# A Helical Minibinder Against a Cyclophilin-like Domain

The target is a cyclophilin-like domain-containing protein, or one domain of it: MRIRLTIDGHKADGTLNDSPAGRDLAGLLPLTLALEDFHGTERIGYPPRKLTTDGAPQPSAAKARDLAYYAPWGNLAVFYQDGPAPSADLLILGHLDAPVEQLARAERITVEPAS

The starting design is a minibinder of 83 residues: SIKAKKVLKKLEEIESLLPYDPGNTARILEAIEIIAELVRKGKKGRKKALKYAKMMKPAVKALDEYNEEIDELVSEIIEILEQ

Backbone model:
């Protein structure tokens, strides 16, 4: 599923994958989140509810420009550097077509369907 | 301060007990680093340190190998920071 982002007023494109959690997030769009830095690798924000963890695909390592969800804390994560090793509790939801420098300083994003 | 030293020692104990769990252990270690930095700032770092200590709880429960001793140490840190 293609998505449109507004990152601190600047537009960018992205995709949500076909995972159950990715489709669950799609059902919440349009979504605006305040972001804060976590550990110098990701910006995190909290959706209005937790996403499903049912039927999650095999875990994969988080990479720069990945959109992910850490289930125990219930946060979305925008990675601007490569993240931790694969975990069943860190769900990759999609990919953001924005420069990592823009993502690293992002204070607010709006995510919406591309059409 | 005495509170900061108590918290730092308990954080070290948690580190020594953490199992191999590549995702959840990494999150706990990252939170430990943040809390340690914040408590060294004294009272002005305490509120945010408490936030991260409370966030450690669900990450500890998500470990493939739940460890009651780690869980108790996190609870003790929360209690110290709430005083």
């Amino acid at each position: 599923m293609r998505i449109r982002l507004t990152i601190d007023g600047h537009k960018a494109d992205g995709t949500l994958n076909d995972s159950p959690a990715g489709r669950d997030l799609a059902g919440l769009l349009p979504l605006t989140l305040a972001l804060e830095d976590f550990h110098g690798t990701e910006r995190i924000g909290y959706p209005p509810r937790k996403l499903t963890t049912d039927g999650a695909p095999q875990p994969s390592a988080a990479k720069a420009r990945d959109l992910a969800y850490y289930a125990p804390w219930g946060n979305l994560a925008v990675f601007y550097q490569d993240g931790p090793a694969p975990s069943a509790d860190l769900l990759i939801l999609g990919h953001l077509d924005a420069p990592v420098e823009q993502l690293a300083r992002a204070e607010r994003i709006t995510v919406e369907p591309a059409s | 301060s005495i509170k900061a030293k108590k918290v730092l020692k308990k954080l070290e104990e948690i580190e020594s007990l953490l199992p191999y769990d590549p995702g959840n252990t990494a999150r706990i270690l990252e939170a430990i680093e943040i809390i340690a930095e914040l408590v060294r700032k004294g009272k002005k770092g305490r509120k945010k340190a408490l936030k991260y200590a409370k966030m450690m709880k669900p990450a500890v429960k998500a470990l493939d190998e739940y460890n009651e001793e780690i869980d108790e140490l996190v609870s003790e840190i929360i209690e110290i920071l709430e005083q």

The site on the target combines aromatic residues (F38, Y70 and W73) with P72, H39 and the acidic E36, E42 and D89. The binder meets it with its second and third helices. Each trial makes one substitution in the incumbent, the best design so far, and is judged against it. All structures and outcomes here come from computational prediction, and none has been measured in an assay.

## Helix 2 against D89 and F38

The first trial is N24->K, replacing a binder asparagine that hydrogen-bonds to the target's Y70 and D89. The prediction flags it as probably tighter than the starting design. The lysine gives up those bonds to lie against D89 in a salt bridge, and the binder's A26 comes to rest on target P84. A full positive charge presumably suits the carboxylate better than a neutral amide does. K24 is carried forward.

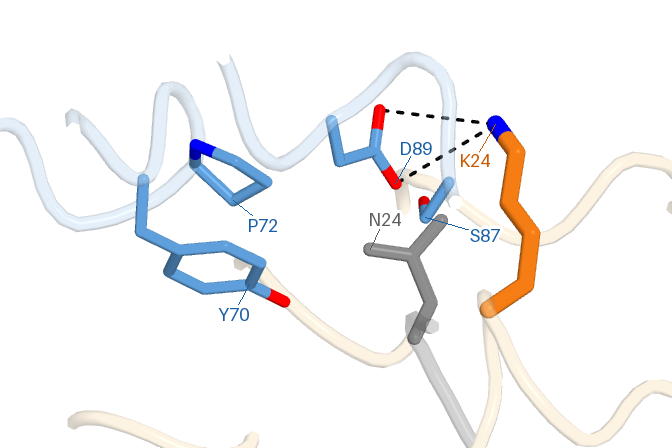
N24->K beside target Y70, P72, S87 and D89, with the old side chain gray, the new one orange and target residues blue. Only one of the repeated predictions is pictured each time, with dashes for its possible hydrogen bonds; only those that persist from model to model count as bonds in the text.

I34->V takes one carbon from a binder side chain resting on target F38 and H39. One would expect this variant to bind more tightly than the incumbent. Valine keeps those partners, while the binder's A31 and Y52 now reach target W73, and Y52 hydrogen-bonds to target E36. The smaller side chain may let the helices settle closer. V34 joins K24 in the incumbent.

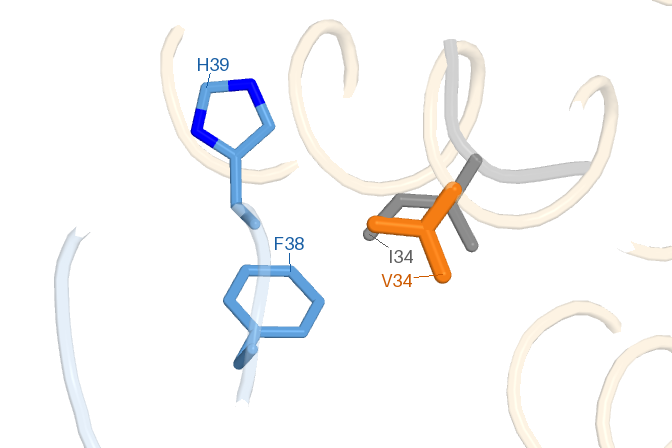
I34->V beside target F38 and H39.

R27->V replaces a binder arginine that lies against target F38, Y70 and W73 and forms a salt bridge with E42. It makes predicted binding much weaker. The variant cannot be placed reliably on the target, so its contacts are unknown. Arginine offers a long chain and a flat cationic head, suited to rings and carboxylates alike, and valine probably lacks both the reach and the charge needed here.

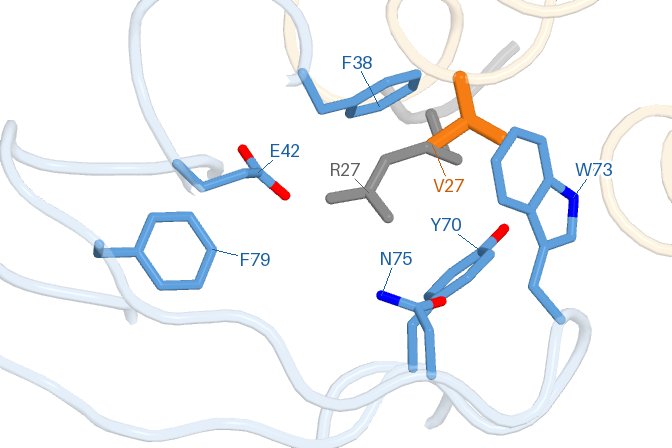
R27->V among target F38, E42, Y70 and W73.

## The surfaces at W73 and P84

M55->V alters a methionine on binder helix 3 that contacts target Y46 and W73, with a backbone hydrogen bond to W73. The computed verdict is a probable impairment, and a large one. Valine preserves the W73 interactions but no longer reaches Y46. Elsewhere, binder G23 gains a backbone hydrogen bond to target S87, and binder A26 leaves P84. A short, branched residue seems a poor match for the space methionine fills.

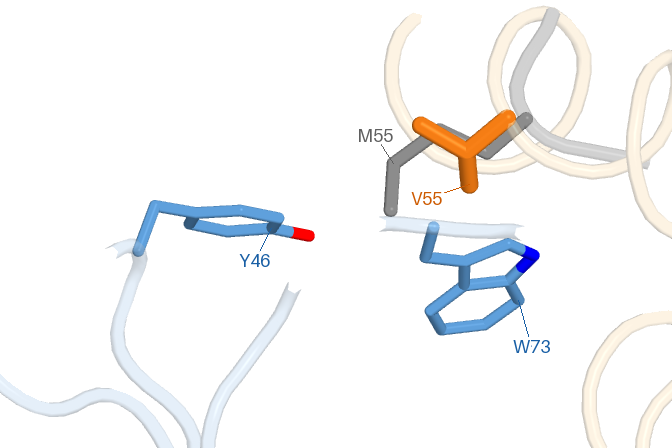
M55->V beside target Y46 and W73.

A26->M lengthens the binder alanine that sits on target P84. Following this substitution, predicted binding is reduced. Methionine still rests on P84 and finds no further partner, while the backbone of binder G23 bonds to target S87. These contacts do not explain the decline, although confining a flexible chain for no return may carry a cost.

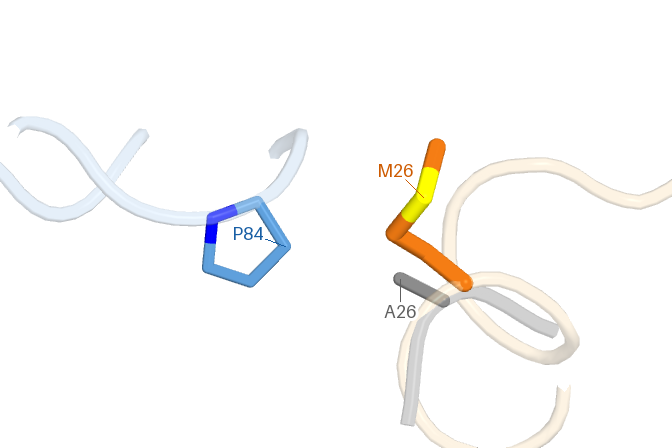
A26->M beside target P84.

G23->K adds a long, charged side chain where a binder glycine only grazes the target loop at A85, P86 and S87. The variant is flagged in prediction as probably far looser than the incumbent. Lysine merely brushes P86 and S87, and the binder loses the packing of K24 on D89 and of A26 on P84. The added bulk likely shifts this part of the helix out of position.

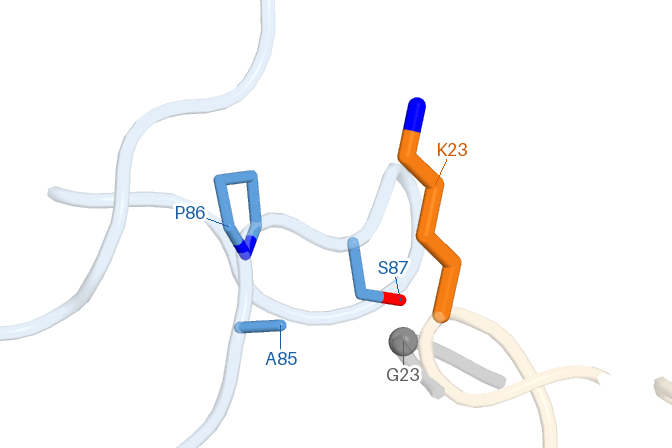
G23->K beside target A85, P86 and S87.

## Around E42, E36 and Y46

E30->D shortens a binder glutamate that leans on target F38 and H39, close to the like charge of target E42. This variant would be expected to bind more weakly than the incumbent. Aspartate keeps the packing and adds a hydrogen bond to H39, and binder R27 now touches target P84, but the acid remains near E42. The contacts give no clear cause for the loss.

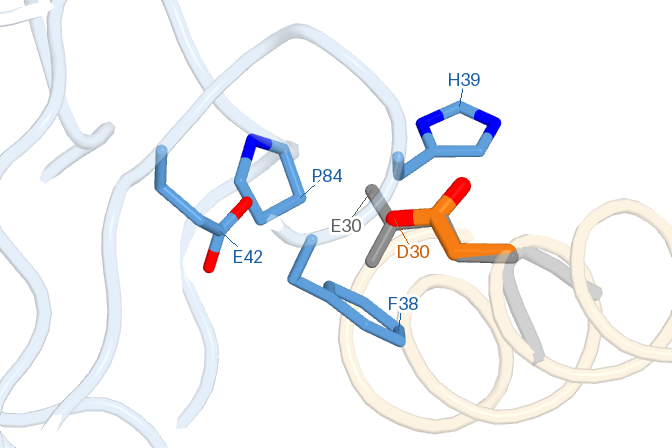
E30->D among target F38, H39, E42 and P84.

K48->E reverses the charge of a binder lysine that forms a salt bridge with target E36. The substitution makes modelled binding much weaker, and no dependable arrangement of the complex emerges. The likely reason is that an attraction between opposite charges becomes a repulsion between carboxylates.

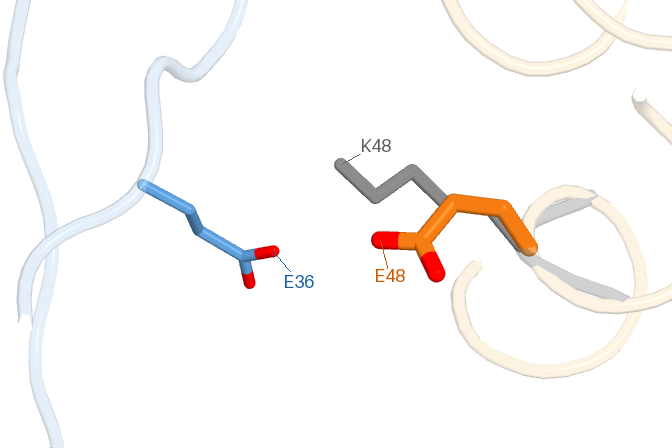
K48->E near target E36, with the variant laid onto the incumbent's pose.

M55->W puts an indole ring in place of the binder methionine that spans target Y46 and W73. The prediction is a probable impairment of large size. The binder's position becomes too uncertain for contacts to be read. Taken with the valine result, this suggests that the space suits a slender, flexible chain, and that hydrophobicity alone is not enough.

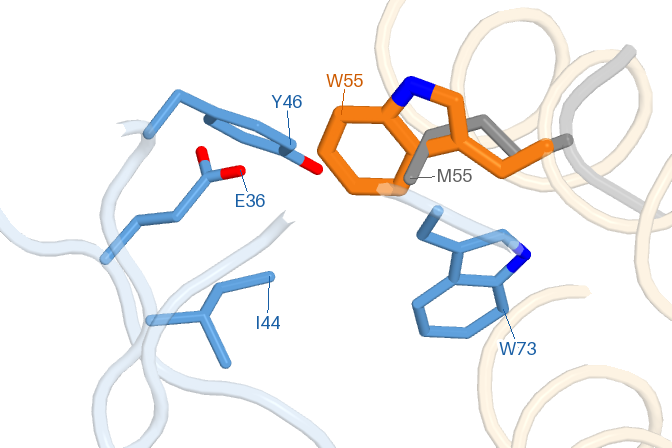
M55->W among target E36, I44, Y46 and W73.

K48->Y exchanges the binder lysine paired with target E36 for a neutral aromatic residue. After this change, computed binding is sharply reduced. Tyrosine makes no consistent contact with the target. Because no negative charge is introduced this time, losing the salt bridge appears costly in itself, even without repulsion.

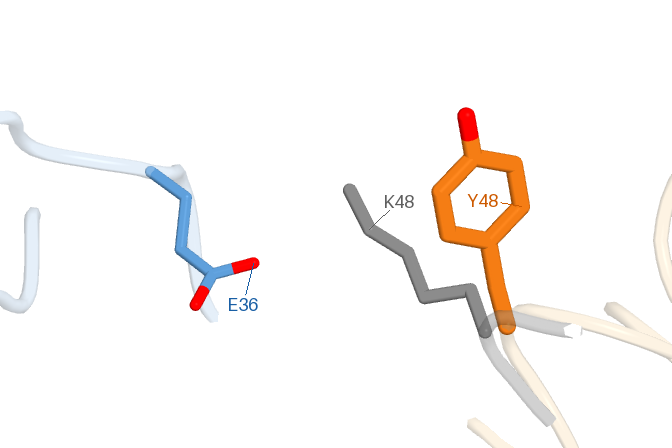
K48->Y near target E36.

## The F38 patch and the P86 loop

V34->T swaps a methyl group for a hydroxyl on the binder valine that contacts target F38 and H39. Prediction marks it as probably looser than the incumbent. Threonine only skims those rings. Since its shape is close to that of valine, the loss probably reflects the polar group's poorer fit to an aromatic surface.

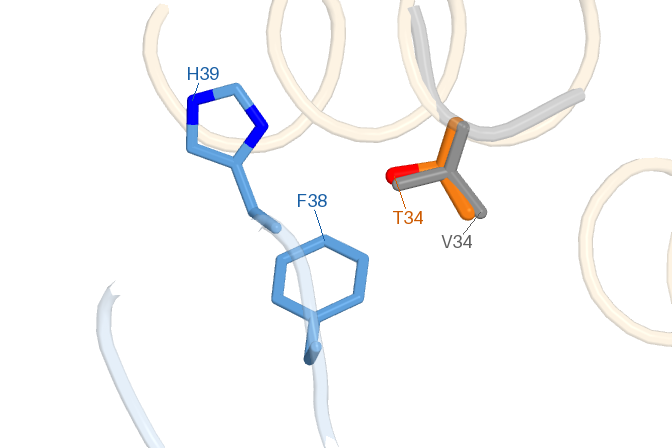
V34->T beside target F38 and H39.

G23->L places a hydrophobic side chain on the binder glycine that lightly touches target A85, P86 and S87. One would expect the variant to bind far more weakly than the incumbent. Leucine contacts target P59 and P86, its backbone hydrogen-bonds to S87 and A88, and binder E30 reaches target P84. Yet, as with lysine, the binder's K24 and A26 lose their packing on D89 and P84. The new contacts apparently cannot repay the disturbance to these neighbors.

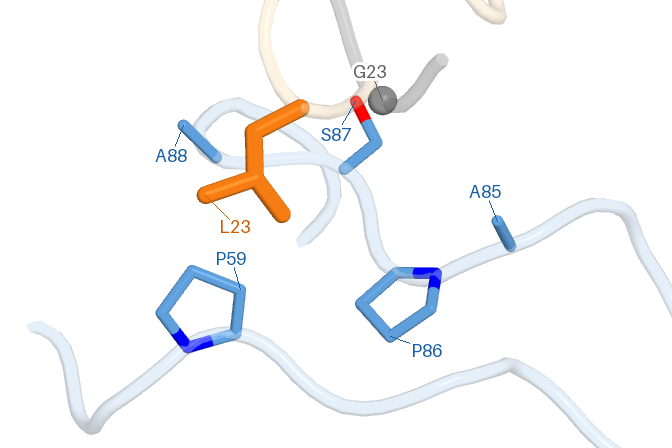
G23->L among target P59, A85, P86, S87 and A88.

V34->L enlarges the binder valine on target F38 and H39 and moves its branch point outward. It makes predicted binding weaker. Leucine holds F38 but loses H39, and binder A31 parts from target W73. That contact appears when isoleucine gives way to valine, which supports the idea that a larger aliphatic residue here props the helix away.

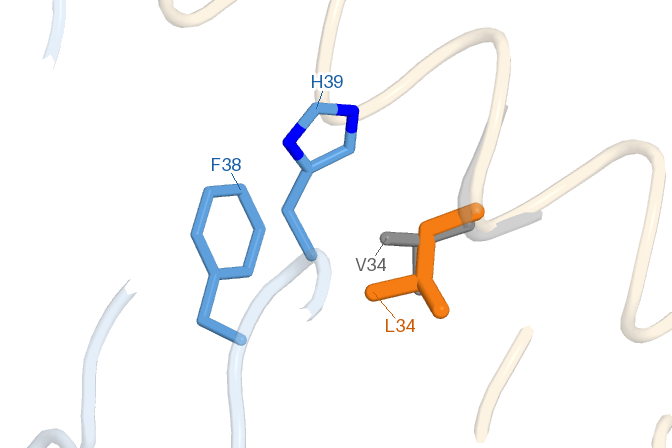
V34->L beside target F38 and H39.

## Around Y70, H39 and P84

A59->K replaces an alanine on binder helix 3 that is only in glancing contact with target Y70, P72 and W73. The modelled effect is a probable impairment, and a severe one. No trustworthy placement of the binder results. There may be too little room for lysine among these rings, or no way to keep its charge solvated.

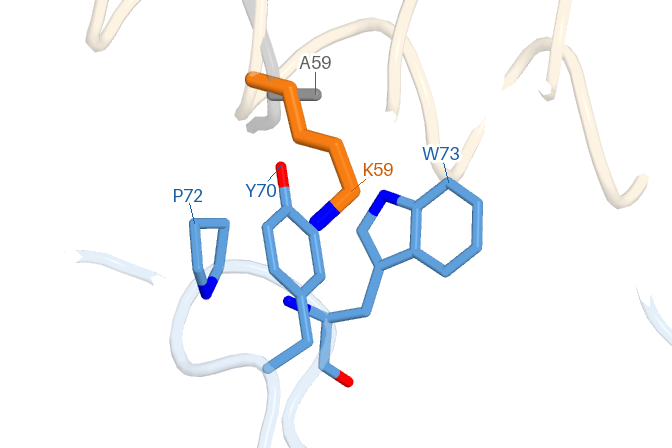
A59->K near target Y70, P72 and W73, with the variant laid onto the incumbent's pose.

A59->V adds modest bulk to the same binder alanine, at the fringe of target Y70, P72 and W73. Following the substitution, predicted binding is essentially unaltered. Valine fits against Y70 and W73, and binder G23 gains a backbone bond to target S87, but binder A31 and P58 lose touch with W73 and P72, respectively. Gains and losses seem to cancel, and the incumbent stays.

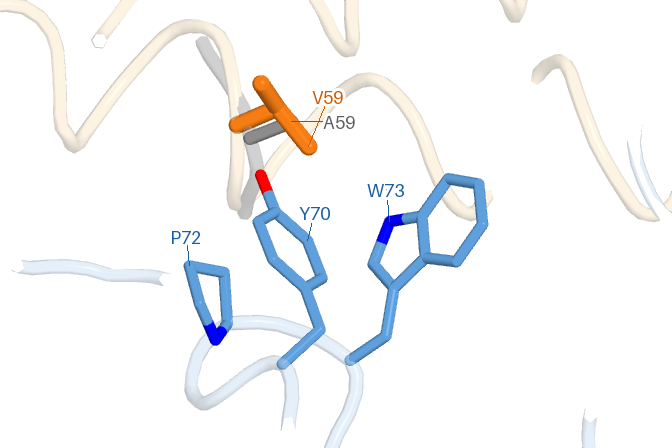
A59->V beside target Y70, P72 and W73.

V34->H introduces an imidazole where the binder's valine meets target F38 and H39. It is computed to be probably looser than the incumbent. Histidine retains these partners and hydrogen-bonds to the H39 backbone. Binder G23 bonds to target S87 and binder Y52 reaches target I44, while A26 comes off P84. The contacts leave the cause uncertain, but the result fits a preference for a small nonpolar residue.

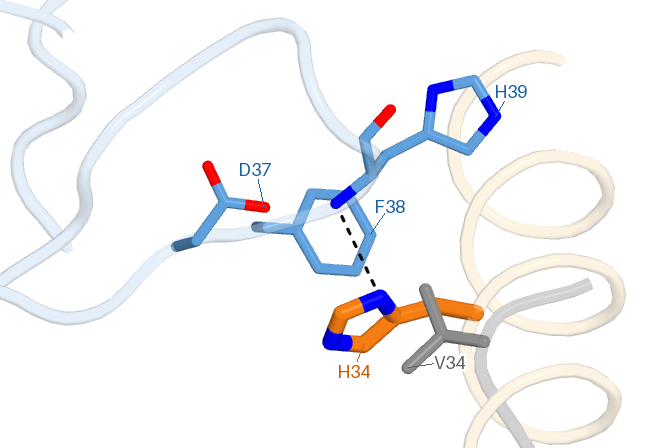
V34->H beside target D37, F38 and H39.

A26->R sets a long cationic chain in place of the binder alanine on target P84. Compared with the incumbent, this variant would be expected to bind more weakly. Arginine keeps the P84 contact and adds none, so the contacts offer no explanation. As with methionine, the extra length seems to bring nothing that alanine does not supply.

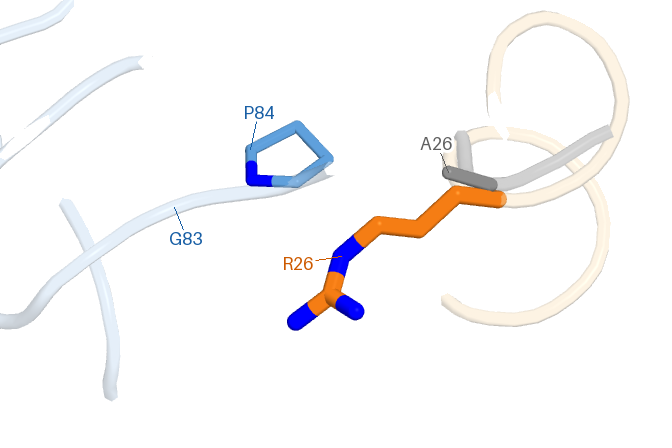
A26->R beside target G83 and P84.

A59->S adds a hydroxyl to the binder alanine that just brushes target Y70, P72 and W73. It makes predicted binding stronger. Serine hydrogen-bonds to Y70 and W73, residues that have polar groups as well as broad rings. It probably satisfies those groups while staying small enough to avoid the trade-off seen with valine. S59 is kept.

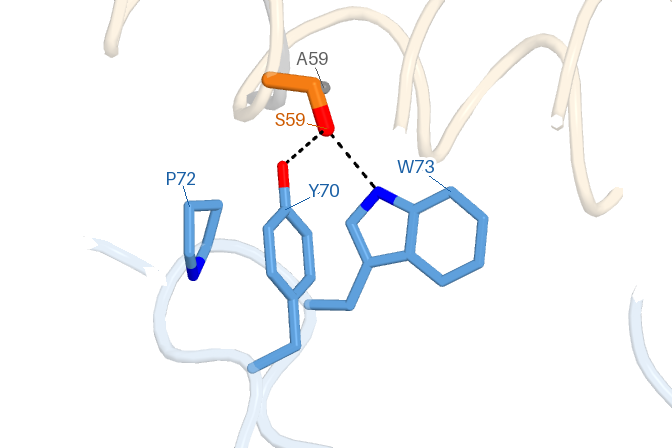
A59->S beside target Y70, P72 and W73.

## The interface as a whole

The best design combines N24->K, I34->V and A59->S, and is predicted to bind far better than the starting design, with a confidently modelled interface.

Its sequence is: SIKAKKVLKKLEEIESLLPYDPGKTARILEAIEVIAELVRKGKKGRKKALKYAKMMKPSVKALDEYNEEIDELVSEIIEILEQ

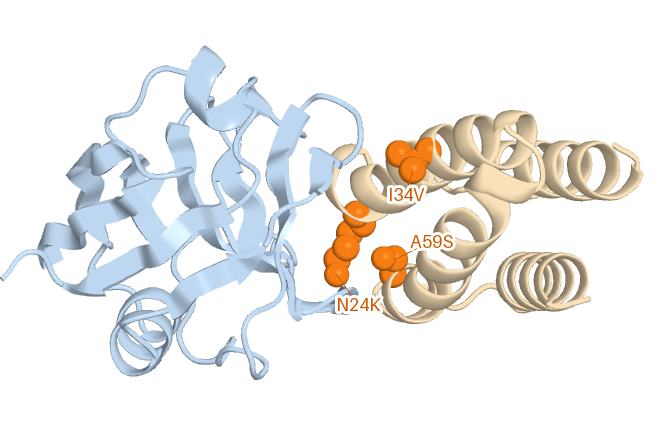
The final complex, with the target pale blue, the binder pale orange and the side chains that differ from the start as orange spheres.

The predictions favor a binder that covers the target's aromatic residues and meets its acids with positive charge. The binder's R27 does both, K48 pairs with target E36, and the flexible M55 spans target Y46 and W73. Every replacement tried at these positions greatly weakens predicted binding. Lysine is also favored at binder position 24, opposite target D89.

Where the surfaces approach closely, the predictions favor small binder residues: glycine at 23, alanine at 26, nonpolar valine at 34 and hydrogen-bonding serine at 59. They also prefer glutamate to aspartate at 30. They disfavor long side chains at 23 and 26, extra bulk or polarity at 34, and lysine at 59, and they give no reward for new contacts gained at the expense of a neighbor's packing.